A protein surface that mixes nonpolar side chains with charged groups and exposed backbone poses a problem of compensation. A binder gains by covering the nonpolar parts, but it must repay each polar group that it strips of water along the way. The site considered here, on the HTH-type transcriptional repressor SmtB from Corynebacterium, presented such a mixture across helices, loops and a short stretch of strand.

The target sequence was: MNTKVETLLDLDRDFAGAEKIIRALDSQLRMKILYLLKPQPRCVHELVEYLGSSQPLISQHLKVLRSAGLVSNERRGREMYYSLTEMDVIPILEATFARVRVSDSEKL

The starting design, a minibinder of 80 residues, was: SEEARELRAFIRRALRSLRESREWLREAEEAGDEDRAEYLRRLRRSYKRFGRLFIRALRELLGGEGEEEAEAAEEELEAL

In silico complex, binder last:
Amino acid sequence: MNTKVETLLDLDRDFAGAEKIIRALDSQLRMKILYLLKPQPRCVHELVEYLGSSQPLISQHLKVLRSAGLVSNERRGREMYYSLTEMDVIPILEATFARVRVSDSEKL
Amino acid sequence: SEEARELRAFIRRALRSLRESREWLREAEEAGDEDRAEYLRRLRRSYKRFGRLFIRALRELLGGEGEEEAEAAEEELEAL
């Protein structure tokens, strides 16, 4: 008898994978990294320069994003370049920002 | 309704993102940067996929009175 509840928790849904992605997005710095990668891949030095954070901190956050499957890296000469792997992360973040703007407008 | 306002905001952002990335794609193509061009084409396919999802949700929410609005949004989405 639990047909509606079991449908909502459809076993084909990968809740563990979704949790890993959501945890990777729970950081202002990681969201900013993803946005800087929106128009093009970038090397670590570019990300450090734009964000004003230390290279070890940026590298640590890139590792988290890579572990979640959101970015990938590629060596180009002496530089390590990062690019978005899962493009859907961008519209997901933009939907979140659209929600925040609606709330701000309602307060005005 | 509030839900309709939220869906319209999502749709507008998707359209804005498609217009912005169209300019980036033109830049990549003019520069002969095919790797970046394909990267941007992947990004744009994602925007279109989500835009279609939001337009379908808006159409279902508003029913027949929203059909003209949903059609206009879909035409713009696909043209971008």

Every structure and binding verdict here came from a computed prediction of the interface, not from measurement. The binder met the target through its first and second helices. All mutations were made in the binder, and each mutant was built on, and compared with, the best design so far.

The first mutant carried F50→S, in helix 2, where the phenylalanine had rested against target residues D88, P91 and I92. The predicted verdict was that the change destabilized binding, and the starting design was kept. The mutant could not be placed on the target with confidence, so its contacts were unknown. A small, polar serine was probably a poor substitute for a ring that covered proline and isoleucine.

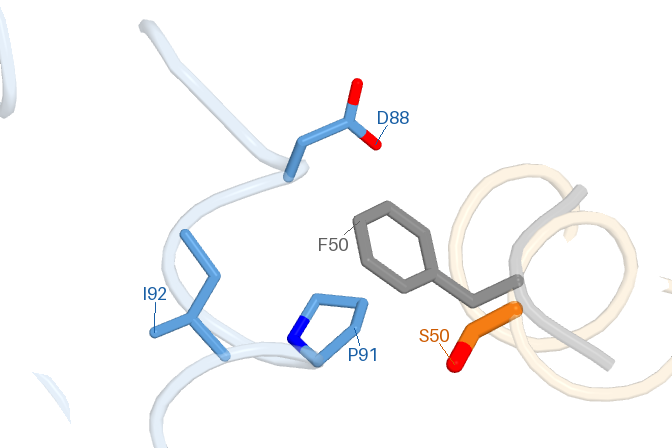
F50→S is shown beside target D88, P91 and I92, with the old side chain in gray, the new one in orange and the target's residues in blue. Dashes in these pictures mark polar contacts in a single prediction; the text counts only contacts that most of the models share.

In helix 1, A9→E replaced an alanine that only grazed target V102. The computed effect on binding was favorable, and the mutant became the best design so far. The glutamate lay against target A98. Nearby, binder F10 exchanged its contact with target A98 for contacts with P91 and E94, while target K38 gained a hydrogen bond to binder S17 and lost its salt bridge to binder E20. The longer side chain may have reached surface that alanine could not, although the rearrangement around it may also have contributed.

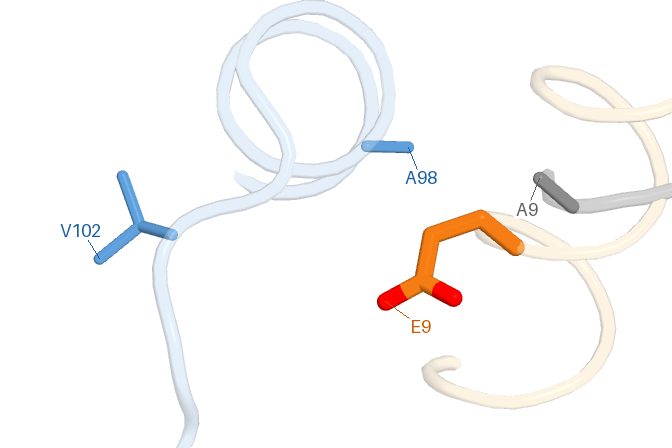
A9→E is shown with target A98 and V102.

D35→E lengthened an acidic side chain in helix 2 that had made no lasting contact with the target. Modeling suggested that the binder roughly retained its affinity, and the mutation was not carried forward. The glutamate formed a salt bridge with target R76 but also approached the negative charge of target E74, so attraction and repulsion may have cancelled.

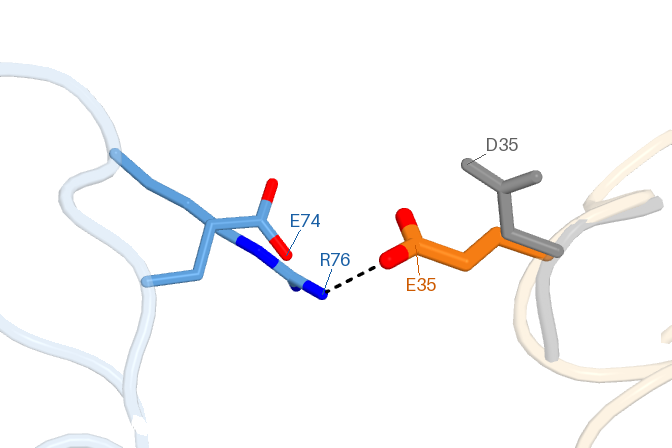
D35→E is shown with target E74 and R76.

R42→Y altered a helix 2 arginine that had hydrogen bonded to the backbone of target T85 and leaned on M87. The change was predicted to hurt binding severely, and arginine stayed. No reliable bound arrangement emerged. Arginine combines a flexible nonpolar stem with hydrogen bond donors at its tip, and a rigid tyrosine presumably could not serve both purposes in the same space.

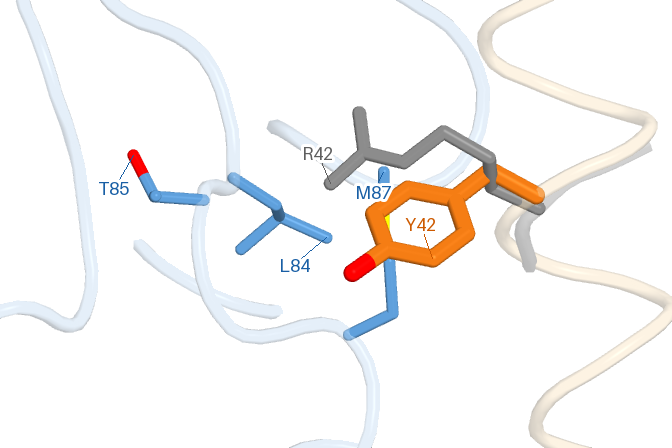
R42→Y is shown with target L84, T85 and M87.

E6→F replaced a helix 1 glutamate that had lain along target R99 and formed a salt bridge with it. The mutation greatly improved predicted binding and joined A9→E in the best design so far. The ring kept contact with target R99 and also covered A95 and A98. Elsewhere, binder E2, R36 and L43 picked up packing against target R99, Q40 and K38, respectively, and the hydrogen bond from binder S17 disappeared. Alanines on a helix leave a shallow nonpolar surface on which a ring can settle, and burying it was probably worth more than a salt bridge competing with water.

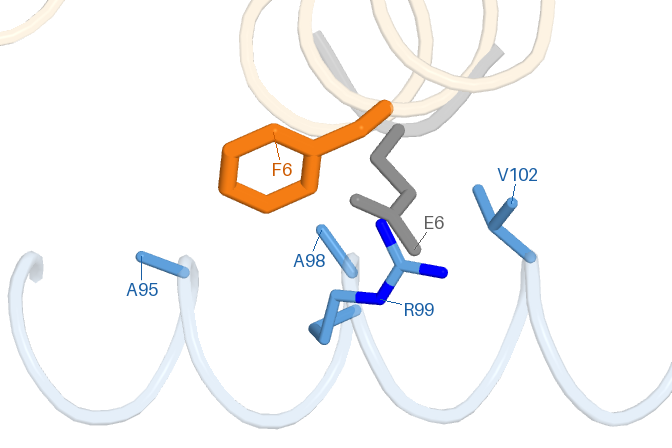
E6→F is shown with target A95, A98, R99 and V102.

One turn along the same helix, F10→Y added a hydroxyl to a ring that touched target P91, E94 and A95. In the model the interface remained about as strong, and phenylalanine was retained. Tyrosine met the same residues, and the salt bridge between binder E20 and target K38 returned. The shared ring seemed to do the work, with the hydroxyl finding no evident partner.

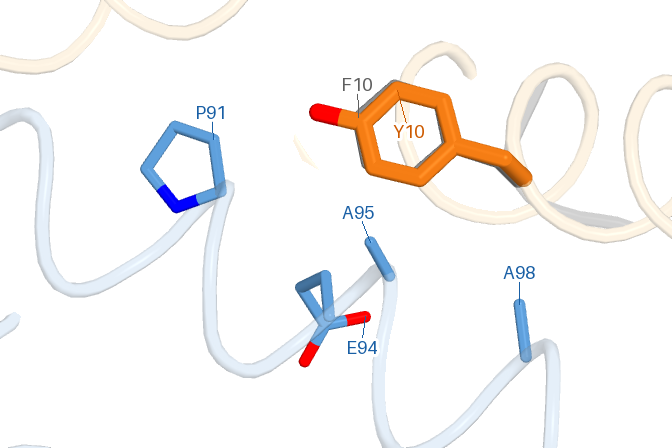
F10→Y is shown with target P91, E94, A95 and A98.

R13→Y changed a helix 1 arginine that, in the best design so far, formed a salt bridge with target E94 and lay across F97 and A98. The computed verdict was strongly destabilizing, and the mutant was set aside. Tyrosine still touched those residues, but the salt bridge was gone, as was the contact of binder L43 with target K38. Covering the target's glutamate without supplying a countercharge was a likely source of the penalty.

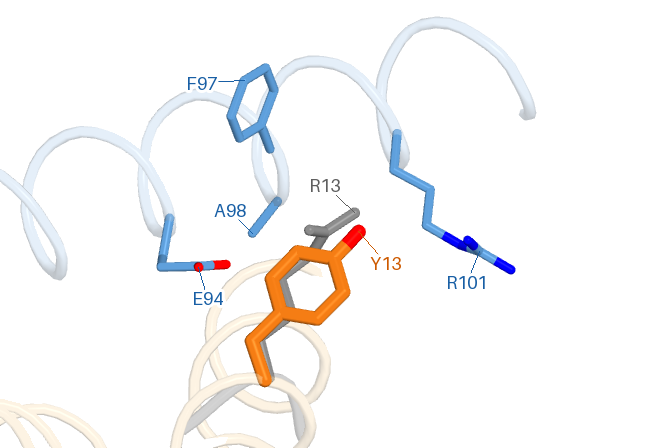
R13→Y is shown with target E94, F97, A98 and R101.

Y39→F removed the hydroxyl from a helix 2 tyrosine that had hydrogen bonded to the backbone of target L37 and L84 while nestling among Q40, P41, S83, L84 and M87. The predicted effect on binding was highly detrimental, and tyrosine was kept. Phenylalanine made neither hydrogen bond and touched target K38, L84 and M87. Since the two side chains differ by a single oxygen, the hydroxyl probably both satisfied the target's backbone and held the ring in position.

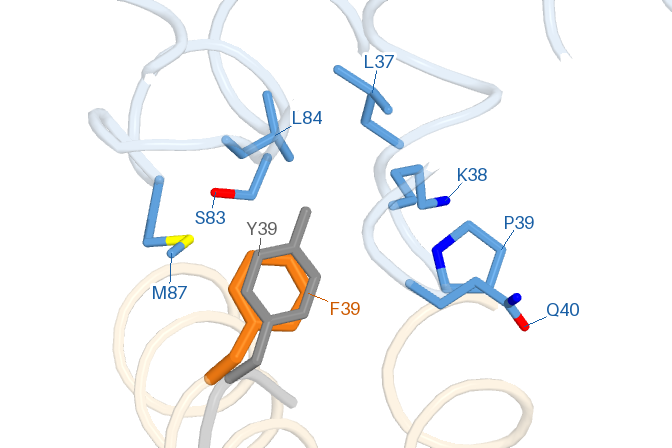
Y39→F is shown with target L37, K38, P39, Q40, S83, L84 and M87.

Y39→A cut the same tyrosine, with its backbone hydrogen bonds and broad packing, down to a methyl group. Modeling suggested that the binder lost affinity, and the mutation was dropped. Alanine scarcely reached target M87, and binder L40 and L43 lost their respective contacts with target P39 and K38. This result also fitted an anchoring role for tyrosine, although the contacts did not explain why alanine cost less than phenylalanine.

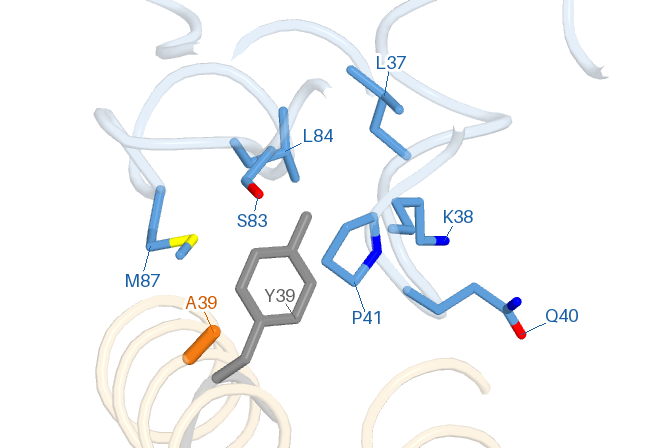
Y39→A is shown with target L37, K38, Q40, P41, S83, L84 and M87.

F50→P put proline in place of the helix 2 ring that covered target D88, P91 and I92. It hurt modeled binding badly and was not adopted. Proline made only glancing contact with target P91. Binder L43 parted from target I90 and binder S46 lost its hydrogen bond to target D88, although binder R13 gained packing against target E94. Beyond removing the ring, proline may have distorted the helix, since it lacks the backbone hydrogen that helical bonding requires.

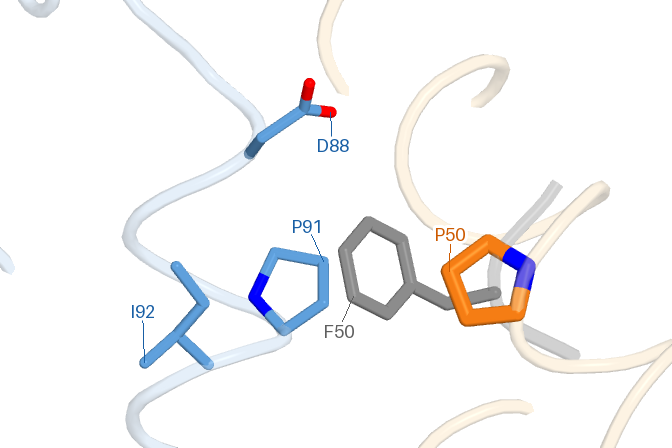
F50→P is shown with target D88, P91 and I92.

R13→I introduced a branched hydrocarbon where arginine had paired with target E94 and touched F97 and A98. The mutation weakened predicted binding, so arginine remained. Isoleucine sat against target E94 and A98, and binder Y47 gained a hydrogen bond to that glutamate. As with tyrosine at this position, neutral packing apparently could not replace the charge pair, though the added hydrogen bond may have softened the loss.

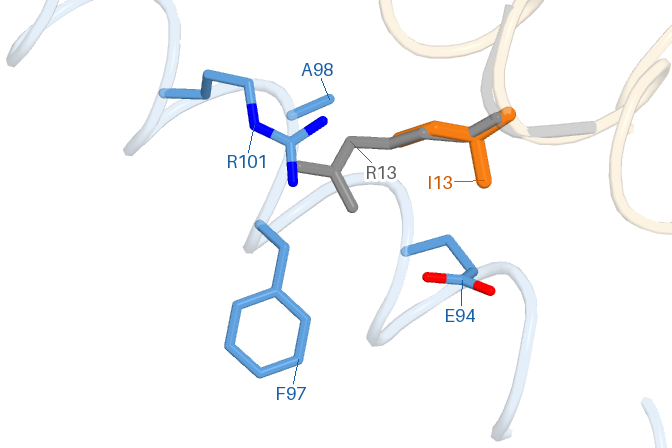
R13→I is shown with target E94, F97, A98 and R101.

E20→D shortened a helix 1 glutamate that only brushed target K38. According to the model, the strength of the interface was essentially intact, and the best design so far stood. Aspartate had no persistent contact with the target, while binder S17 regained its hydrogen bond to target K38. Position 20 seemed to contribute little with either acid.

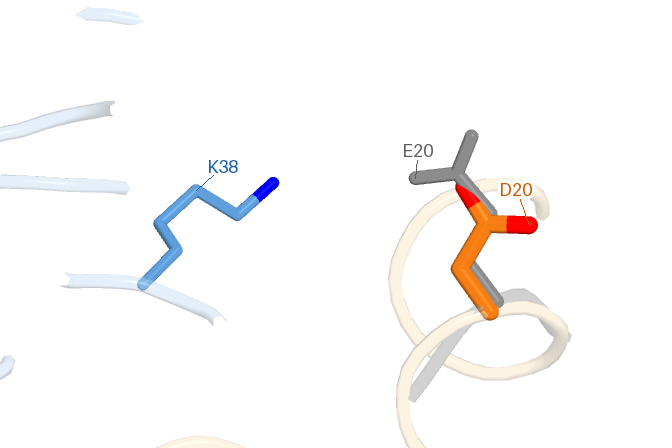
E20→D is shown with target K38.

E2→Q neutralized a glutamate near the start of helix 1 that had rested on target R99 and V102, forming a salt bridge with the former while lying near the like charge of target E106. The predicted verdict was about neutral, and glutamate was left in place. Glutamine only skimmed target V102 and E106. Relief from repulsion may have offset the lost salt bridge and packing.

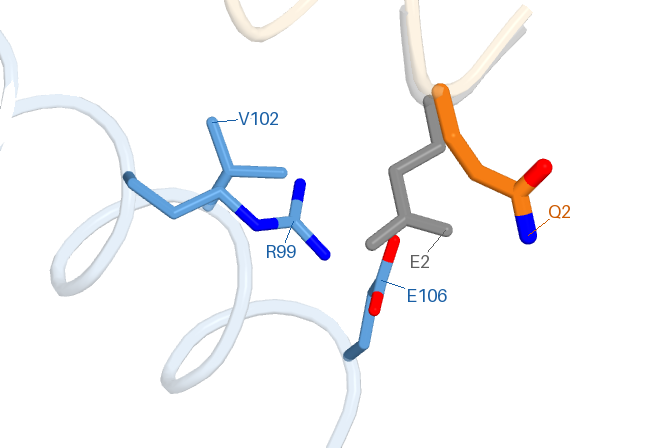
E2→Q is shown with target R99, V102 and E106.

F54→W enlarged a helix 2 ring that had been in marginal contact with target A95. The computed effect on binding was strongly detrimental, and the mutant was discarded. Tryptophan pressed against target P91, and binder E2 lost its packing against target R99. The contacts did not readily explain so large a loss. One possibility was crowding around the target proline, which binder F10, Y47 and F50 already covered.

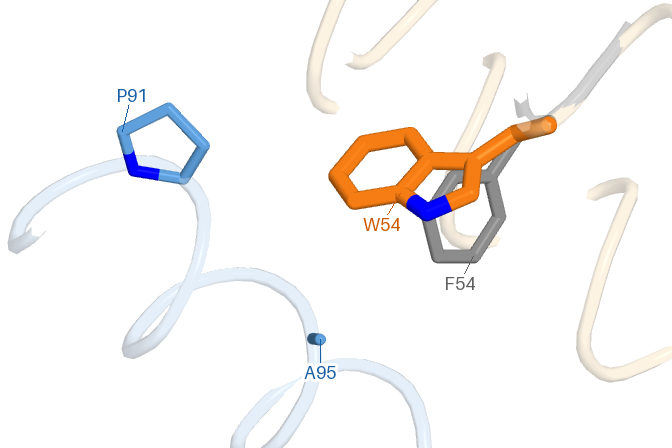
F54→W is shown with target P91 and A95.

F50→R placed a positive side chain where phenylalanine had met target D88, P91 and I92. Modeling suggested a large loss of affinity, and phenylalanine was again kept. The prediction gave no trustworthy placement of the binder, and thus no evidence of a salt bridge to target D88. Together with the serine and proline mutants, this implied that the position needed a broad nonpolar face despite the neighboring acid.

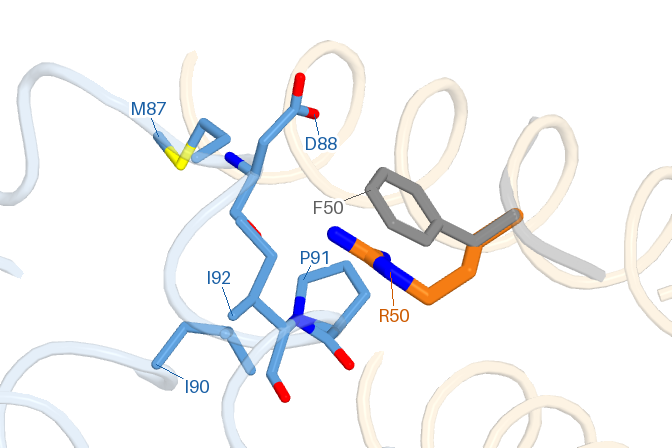
F50→R, laid onto the pose of the earlier design, is shown with target M87, D88, I90, P91 and I92.

S46→R replaced a helix 2 serine that had touched target M87 and hydrogen bonded to D88. The change was predicted to hurt binding greatly, and serine stayed. Arginine preserved the contact with target M87 and formed a salt bridge with D88, but binder L43 no longer met target I90. The bulkier side chain may have propped the surfaces apart, at a cost that the new charge pair could not repay.

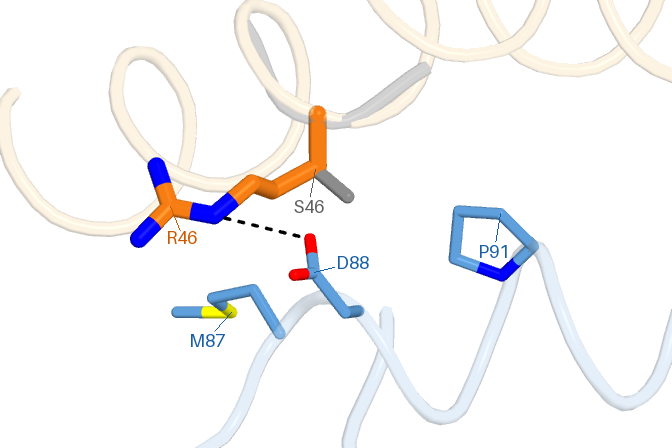
S46→R is shown with target M87, D88 and P91.

F6→Y added a hydroxyl to the helix 1 ring lying over target A95, A98 and R99. It had no appreciable effect on predicted binding and was not carried forward. Tyrosine hydrogen bonded to the backbone of target A95 and stayed against A98 and R99, while binder E2 and L43 lost their packing against target R99 and K38, respectively. Either ring appeared to suit this surface, with the new bond perhaps only balancing the lost contacts and displaced water.

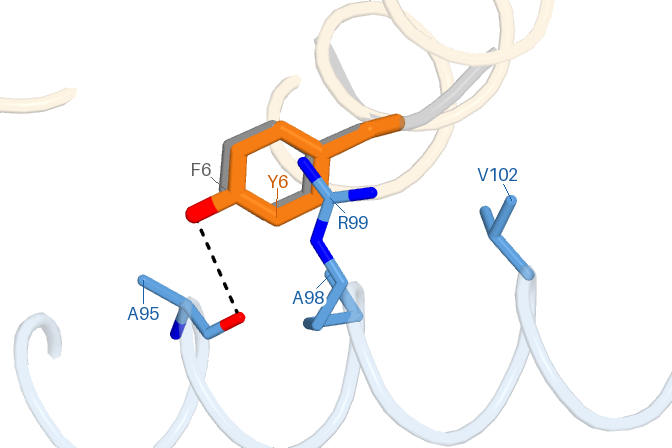
F6→Y is shown with target A95, A98, R99 and V102.

The best design overall carried E6→F/A9→E. Its interface was modeled with confidence, and it was predicted to bind far better than the starting design.

Its sequence was: SEEARFLREFIRRALRSLRESREWLREAEEAGDEDRAEYLRRLRRSYKRFGRLFIRALRELLGGEGEEEAEAAEEELEAL

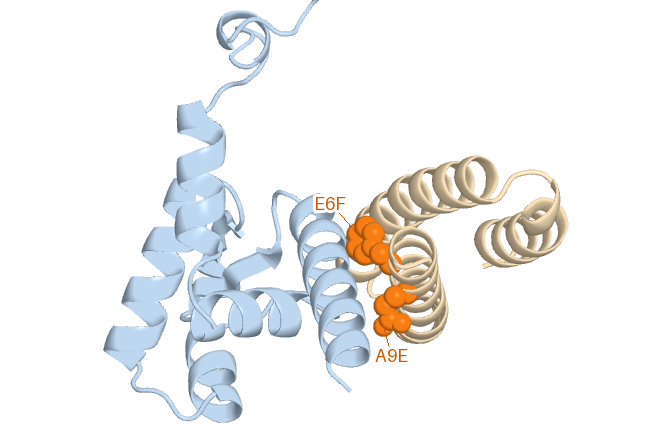
The whole final complex is shown with the target in pale blue, the binder in pale orange and the side chains changed by E6→F/A9→E as orange spheres.

Taken together, the predictions favored a binder that laid aromatic rings along the target helix from P91 to R99. These were phenylalanine or tyrosine at binder positions 6 and 10, and phenylalanine at 50, with glutamate preferred to alanine at position 9 beside target A98. Around this packing they favored closely matched polar groups on the binder: tyrosine at 39 for the backbone of target L37 and L84, arginine at 42 for the backbone of target T85, arginine at 13 opposite target E94, and a small serine at 46 next to target D88. Binder positions 2, 20 and 35 tolerated conservative changes without benefit.

The predictions disfavored removing the hydroxyl at binder position 39, replacing the arginines at 13 or 42 with bulky neutral residues, and putting serine, proline or arginine at 50. They also argued against enlarging position 46 to arginine or 54 to tryptophan, even though each offered a new interaction with the target.